The target was the ATP-dependent RNA helicase DbpA from Clostridioides difficile.

Target sequence: MKEPEVLKTKDESTINPNINHMYLYGDRREKFTLLRKSISATNPKRAIIFVNDEDSIEAVTDKLNYHNYKAVGMFGRMTKEDRKNALNAFKIGKAKILVSSDLSARGLDIVDITHVFNLDFPMSKNKYVHRCGRTARGDRKGDAISIVTNQNLSTIRTYKKEFNINIKPKELKEGKLVDSTNHQNKAKKKTDFKNKNLKSNNKNIIKK

Starting minibinder sequence: SLEELIDDYKEIFKENGFNLTKEEVYEVLKEVEKITGVDIENGGYGEDEVPYFRDKSLEYLRRRRQ

Structure prediction before any mutation:
Amino acid sequence: MKEPEVLKTKDESTINPNINHMYLYGDRREKFTLLRKSISATNPKRAIIFVNDEDSIEAVTDKLNYHNYKAVGMFGRMTKEDRKNALNAFKIGKAKILVSSDLSARGLDIVDITHVFNLDFPMSKNKYVHRCGRTARGDRKGDAISIVTNQNLSTIRTYKKEFNINIKPKELKEGKLVDSTNHQNKAKKKTDFKNKNLKSNNKNIIKK
Amino acid sequence: SLEELIDDYKEIFKENGFNLTKEEVYEVLKEVEKITGVDIENGGYGEDEVPYFRDKSLEYLRRRRQ
């Protein structure tokens, strides 16, 4: 007689089943564009965006505001007054987007976060749990959307198994998140490369 | 390529009243890279970052001129 399957024990916490997990796959250079377009496609009521490097928070916030997304950042170099003001703006809904790191998000208790975005995929399973746990509080539903590159794909497979969750591949088509029909976007020849937008003299040669 | 980027920004800067050498253009782009976190050499420069980086580069030059 076979012994029962290994009993699935809680790691440090169970992942809330009301969280809908997704990822968008792309080249490293397209991460901000994928983030911005996914925010546009989901139109979140209240979102937190996680980055891995605290030094990038200010620049990511500035880019979002350049594109009119009403974001505030939370990072360690801020004065206590600026941190309080940023947090308050997010709590009362004046800013719909908070950009943070794992460290700077510690101790935040905002119950109505509808979307968690990982601009940088968390390379620790504990960080993934803590980040996605910022949404779906109570009986609410929530979305956890990650931007991933080639180097993250094996880690996604590991997390799917360890947490017994599905992290669905998505892609952007015509401003909407749709199920991915191809896990890895083939490098279609972006042979229309840097010259497609003659106006801007687009010099980003590395496009997906 | 980075060389193509420098050539294109040299022309953009010239169109906006800044006649810089390629070396001067590169130095400007590196300073703006520090400010914006946009990686001009290793491909961290996506579609939505193009107009942002261009505007920041021109802003930097205008402030420096003053």

All structures and binding effects described here, however plausible, were computed rather than measured.

The first mutant of the binder, p.Val38Thr/p.Arg54Glu, was predicted to bind worse than the starting design. Loop residue 38 grazed the target's Lys63 as either valine or threonine, and position 54 in helix 3 had no lasting contact with either charge. The binder shifted on the target, but these contacts did not explain the decline.

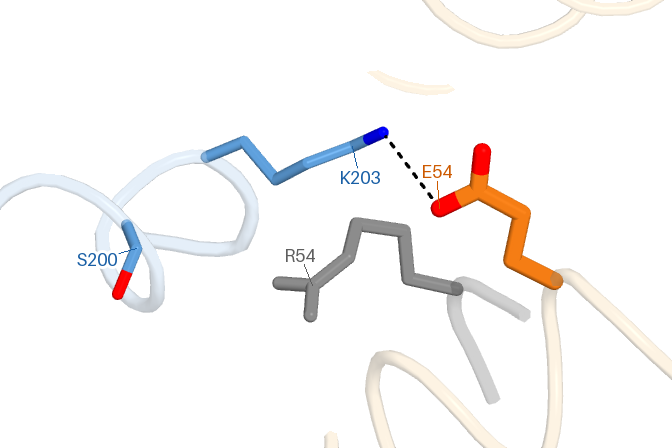
The p.Arg54Glu site with target Ser200 and Lys203, showing the old side chain in gray, the new one in orange and target residues in blue. These views use one predicted model apiece and draw its polar contacts as dashes; some don't hold up in repeat predictions, and the text doesn't count them.

The p.Gly46Asp/p.Val50Met mutant was also predicted to bind worse, and it could not be placed reliably. The binder's loop residue Gly46 had formed a main-chain hydrogen bond with target Arg29, while Val50 in helix 3 made no persistent contact. Glycine allows backbone shapes that other residues resist, so its replacement may have disturbed the loop.

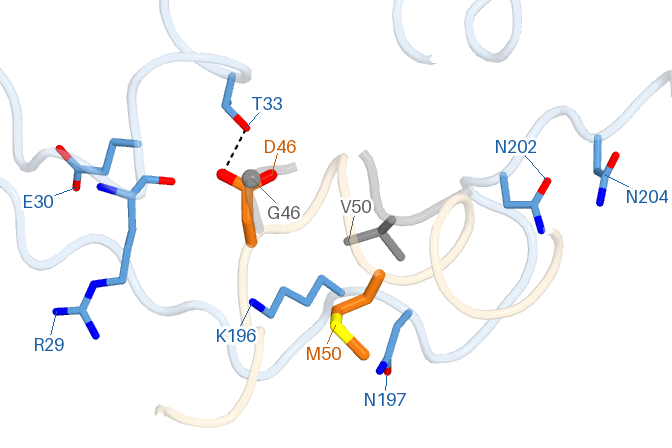
The p.Gly46Asp/p.Val50Met sites with target residues including Arg29, Glu30 and Thr33.

With p.Tyr52Met/p.Asp55Asn, both in helix 3, predicted binding was far worse and no dependable complex emerged. Tyr52 had lain against the target's Asp62, Lys63 and Tyr66 and hydrogen-bonded to Asp62; Asp55 had touched and hydrogen-bonded to Tyr66. Methionine has neither tyrosine's flat ring nor its hydroxyl, a plausible cause, though not separable from the other mutation.

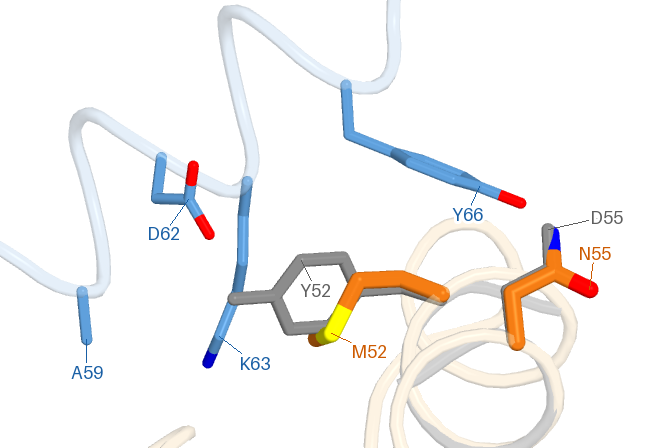
The p.Tyr52Met/p.Asp55Asn sites, overlaid on the earlier pose, with target Ala59, Asp62, Lys63 and Tyr66.

The p.Asp8Ser/p.Tyr45Phe mutant was predicted to bind better and became the current lead. Position 8 in helix 1 gave up a faint contact with target Asn201, and loop residue 45 brushed target Arg29 with or without its hydroxyl. The pose moved, and the binder's Glu49 stopped packing against target Lys63. Nothing in these contacts accounted for the gain.

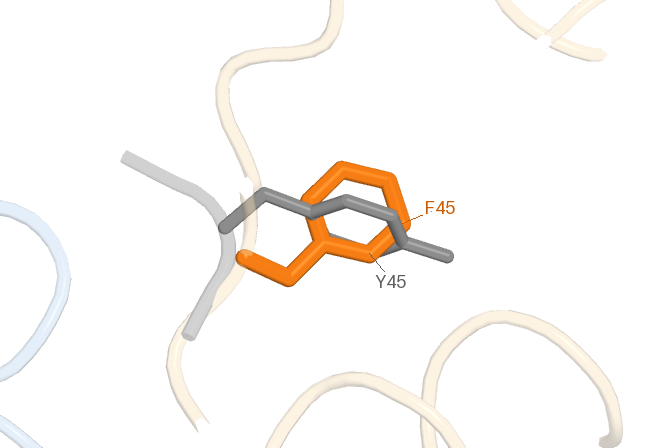
The p.Tyr45Phe site, with the old binder overlaid on the new pose and no target residue near enough to draw.

Adding p.Asp39Gln/p.Lys56Phe gave a mutant predicted to bind far worse than the current lead, with no trustworthy pose. Loop residue Asp39 had formed a salt bridge with target Arg28, and Lys56 in helix 3 another with target Asp62. Neutral replacements could preserve neither, suggesting that at least one of these charge pairs mattered.

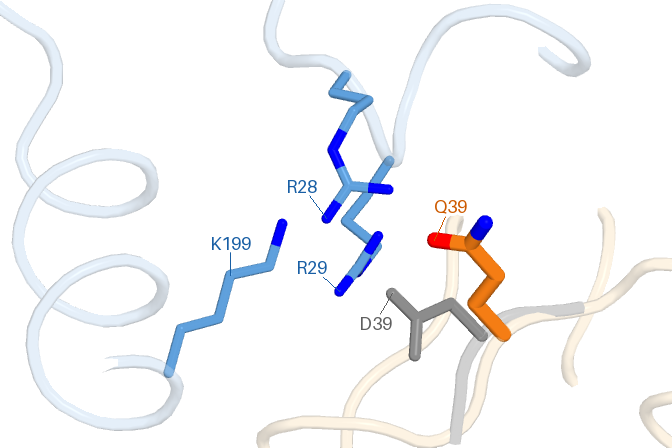
The p.Asp39Gln site, overlaid on the earlier pose, with target Arg28, Arg29 and Lys199.

Far worse binding was likewise predicted for p.Phe45Leu/p.Glu47Ile, whose placement was uncertain. Phe45 had only skimmed target Arg29, but Glu47 in helix 3 had paired with target Lys37 and hydrogen-bonded through the backbone to Thr33. Isolucine-type hydrocarbon side chains cannot balance a lysine's charge, making position 47 the likelier source of the loss.

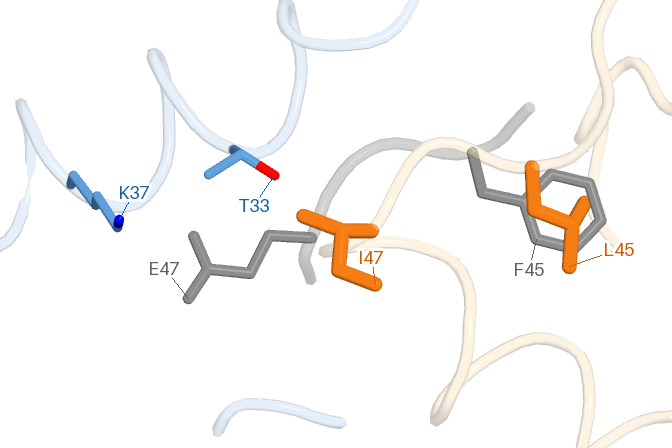
The p.Phe45Leu/p.Glu47Ile sites, overlaid on the earlier pose, with target Thr33 and Lys37.

The p.Leu2Ala/p.Glu47Gln mutant was predicted to bind worse. Position 2 in helix 1 had no stable target contact before or after. Gln47 kept glutamate's shape without its charge and, in a shifted pose, merely grazed target Glu30, Thr33 and Lys37. Both the salt bridge and the backbone hydrogen bond were gone, again pointing to a need for an acid here.

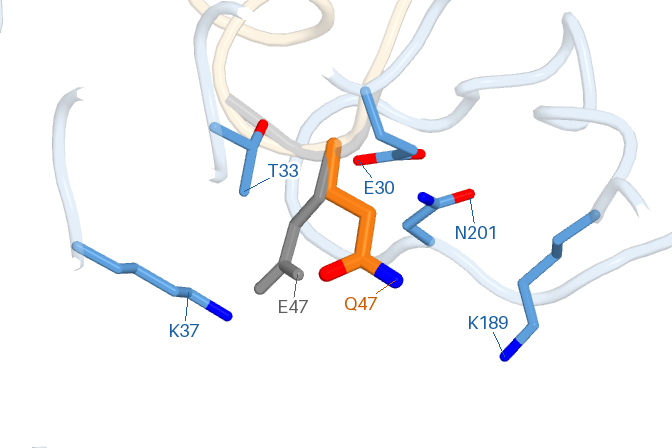
The p.Glu47Gln site, with the old binder overlaid on the new pose, near target residues including Glu30, Thr33 and Lys37.

For p.Phe45Arg/p.Pro51His, the prediction was again worse binding. Arg45 now rested against target Lys194 rather than brushing Arg29, and His51 in helix 3 hydrogen-bonded to target Asn201, whereas proline had lightly touched Tyr66. As the binder moved, its Glu49 regained packing on Lys63, but Glu47 lost its salt bridge to Lys37 and Asp48 its backbone bond to Thr33. The new contacts apparently did not compensate.

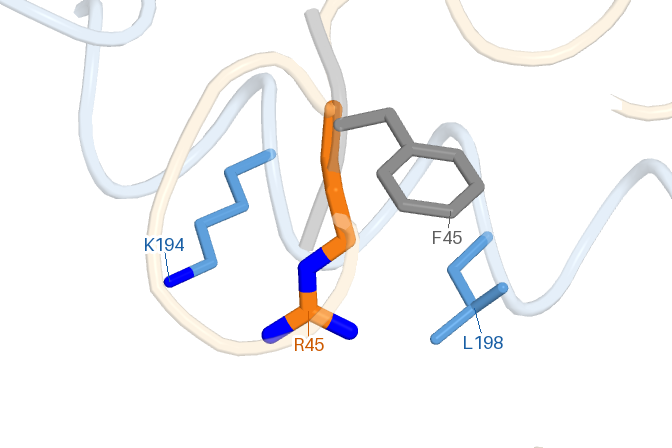
The p.Phe45Arg site, with the old binder overlaid on the new pose, near target Lys194 and Leu198.

The p.Tyr26Leu/p.Asp55Met mutant was predicted to bind worse as well. Position 26 in helix 2 had no regular target contact in either form. Met55 still lay against target Tyr66 in an altered pose, but without aspartate's hydrogen bond. The cause could have been that loss, methionine's greater bulk or an effect of Leu26 on the fold.

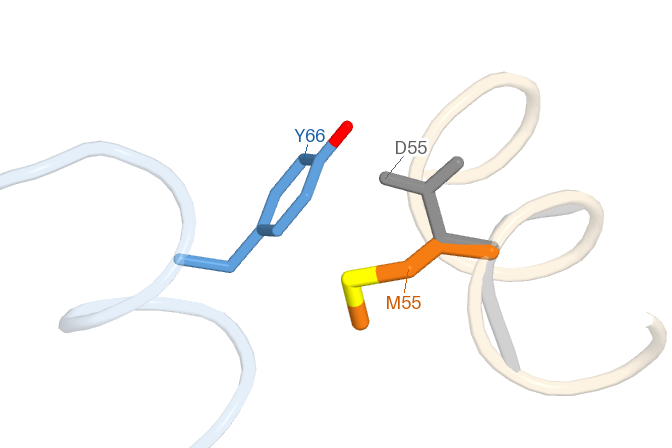
The p.Asp55Met site, with the old binder overlaid on the new pose, beside target Tyr66.

The loop mutations p.Asp39Glu/p.Phe45Met yielded a mutant predicted to bind better, which became the current lead. Glu39 kept the salt bridge with target Arg28, and Met45 touched Arg29 as lightly as phenylalanine had. A longer acid may reach arginine more comfortably, but the unchanged contacts left the gain unexplained.

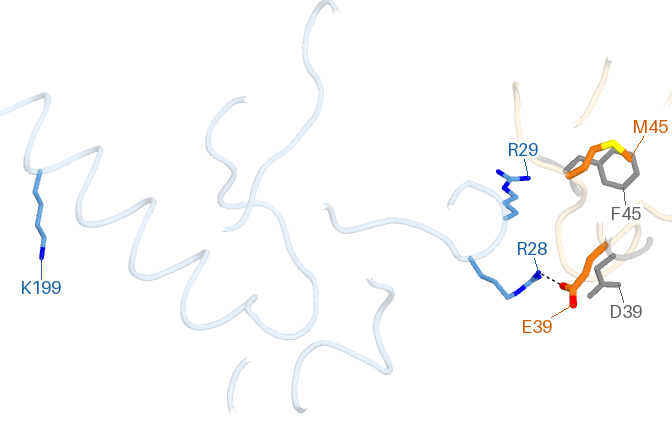
The p.Asp39Glu/p.Phe45Met sites with target Arg28, Arg29 and Lys199.

Introducing p.Thr36Val/p.Glu47Asn led to worse predicted binding. At position 36 in helix 2, glancing contacts with target Ala59 and Lys63 gave way to a backbone hydrogen bond with Lys63. Short, neutral Asn47 only grazed target Thr33, forfeiting the Lys37 salt bridge and a backbone bond to Glu30. In the displaced pose, the binder's Glu49 packed against Lys63, but its Tyr52 and Lys56 lost their bonds to target Asp62.

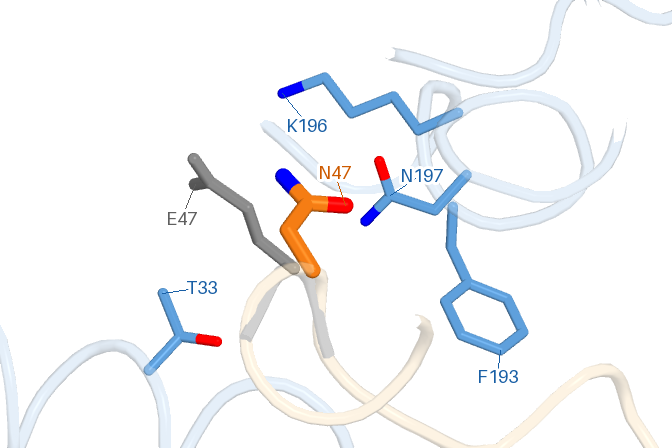
The p.Glu47Asn site, with the old binder overlaid on the new pose, near target Thr33, Phe193, Lys196 and Asn197.

The p.Gly44Pro/p.Asp55Ser mutant was predicted to bind better and took over as the current lead. Loop residue 44 still only brushed target Arg29, while Ser55 packed against Tyr66 without the former hydrogen bond, which was thus dispensable here. The pose adjusted: the binder's Glu39 gained a salt bridge and Asn42 a backbone bond to Arg29, and Glu47 gained a backbone bond to target Thr33. Proline may have steadied the loop, or the smaller serine may have eased the fit.

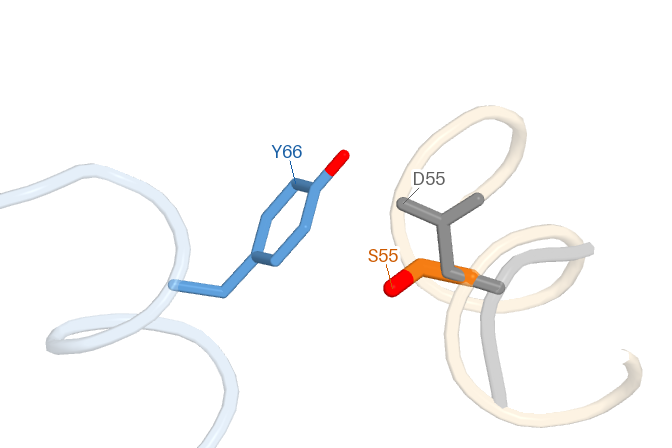
The p.Asp55Ser site with target Tyr66.

The prediction for p.Glu41Phe/p.Tyr52Met was far worse binding, without a credible pose. Loop residue Glu41 had made a backbone hydrogen bond to target Arg29, which in principle need not depend on its side chain. Tyr52 had still been bonded to target Asp62 and packed against it, Lys63 and Tyr66, so suspicion fell again on the missing tyrosine.

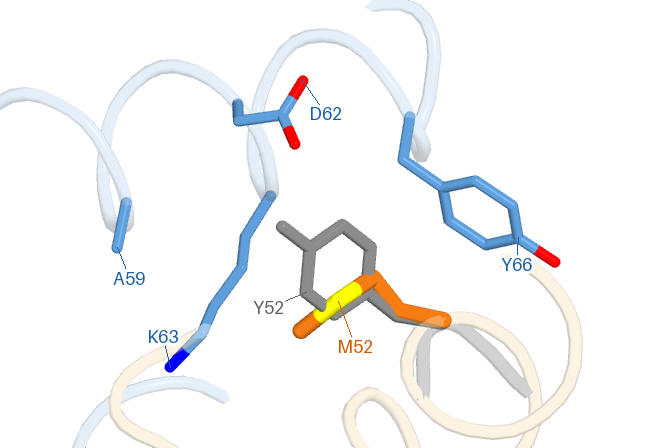
The p.Tyr52Met site, overlaid on the earlier pose, with target Ala59, Asp62, Lys63 and Tyr66.

The p.Glu39Leu/p.Tyr52Leu mutant, too, was predicted to bind far worse and lacked a reliable placement. Glu39 had paired with target Arg28 and Arg29 and packed against the latter, while Tyr52 had hydrogen-bonded to Asp62. Leucine supplies neither charge nor hydroxyl, so either mutation could have been responsible.

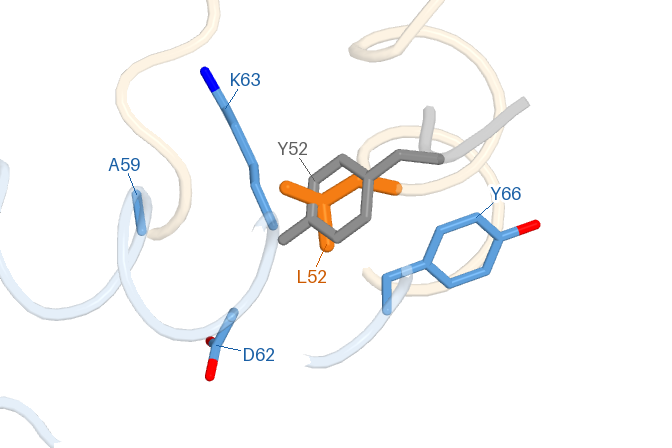
The p.Tyr52Leu site with target Ala59, Asp62, Lys63 and Tyr66.

Combining p.Glu39Trp/p.Asp48Ile produced far worse predicted binding and no convincing complex. Asp48 in helix 3 had nestled among target Phe32, Thr33, Arg36 and His67, with a salt bridge to Arg36 and backbone hydrogen bonds to Thr33 and His67. Together with Glu39, the mutant thus shed acids that had faced arginines, and hydrophobic bulk was evidently a poor substitute.

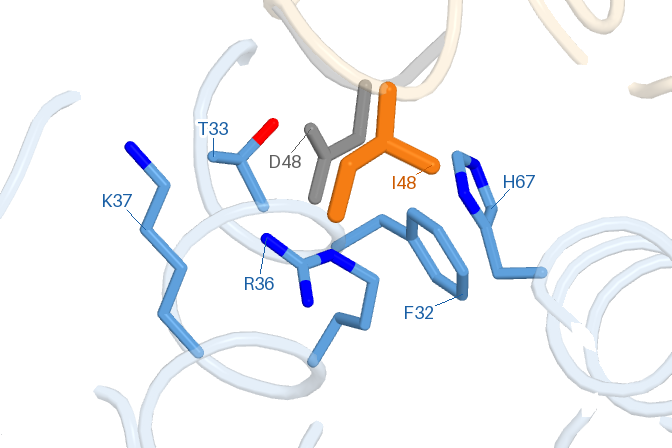
The p.Asp48Ile site, overlaid on the earlier pose, with target Phe32, Thr33, Arg36, Lys37 and His67.

The p.Gly46Tyr/p.Asp48Tyr mutant was predicted to bind far worse, with its position unresolved. Large rings replaced the glycine whose main chain bonded to target Arg29 and the compact acid paired with target Arg36. Crowding and the lost charge were both reasonable explanations.

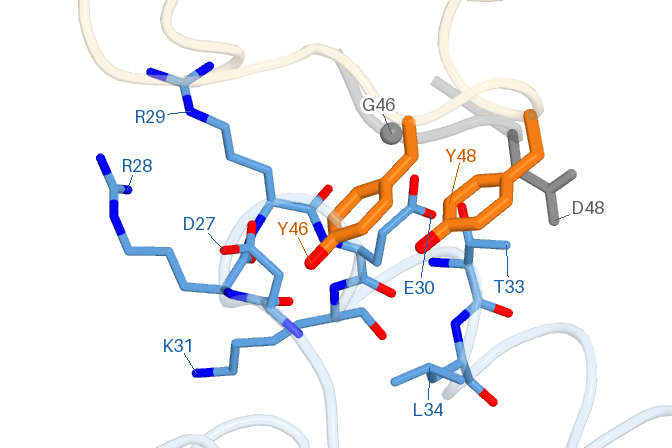
The p.Gly46Tyr/p.Asp48Tyr sites, overlaid on the earlier pose, with target residues including Arg28, Arg29, Glu30 and Thr33.

For p.Glu39Asp/p.Pro51Lys, binding was predicted to be far worse. The shorter Asp39 held target Arg28 but no longer engaged Arg29. Lys51 retained proline's backbone hydrogen bond to target Tyr66 but not its packing. The pose shifted, breaking the backbone bonds from the binder's Gly46 to Arg29 and from its Glu47 to Glu30 and Thr33. Aspartate had served in earlier leads, so the lysine may have shared the blame.

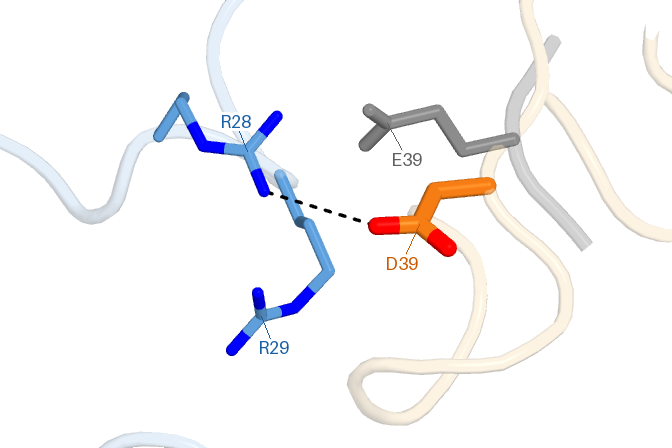
The p.Glu39Asp site with target Arg28 and Arg29.

The best design overall carried p.Asp8Ser/p.Asp39Glu/p.Gly44Pro/p.Tyr45Met/p.Asp55Ser. It was predicted to bind far better than the starting design, with a confidently modelled interface.

Final sequence: SLEELIDSYKEIFKENGFNLTKEEVYEVLKEVEKITGVEIENGPMGEDEVPYFRSKSLEYLRRRRQ

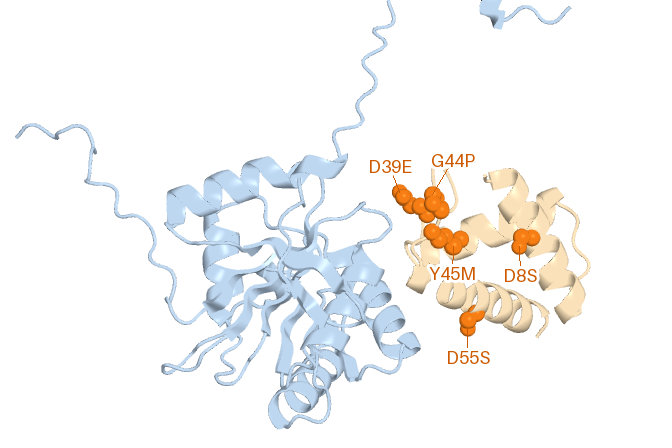
The whole final complex, with the target in pale blue, the binder in pale orange and side chains differing from the start as orange spheres.

Since mutations came in pairs, the preferences at single positions remained inferences. The predictions favored acidic binder residues facing the target's basic side chains: Glu39 for Arg28 and Arg29, Glu47 for Lys37, and compact Asp48 for Arg36. The untested Glu49 paired with target Lys63, while the binder's Lys56 supplied the opposite charge for Asp62. Binder loop residues 41 to 43 and Gly46 held target Arg29 through backbone hydrogen bonds, with Pro44 and Met45 accommodated between them. Around target Tyr66, the predictions favored Pro51, a small serine at 55, and Tyr52, with a ring for packing and a hydroxyl for Asp62. They argued against neutralizing the acids at 39, 47 and 48, adding a side chain at 46, making 52 aliphatic, or putting histidine or lysine in place of Pro51.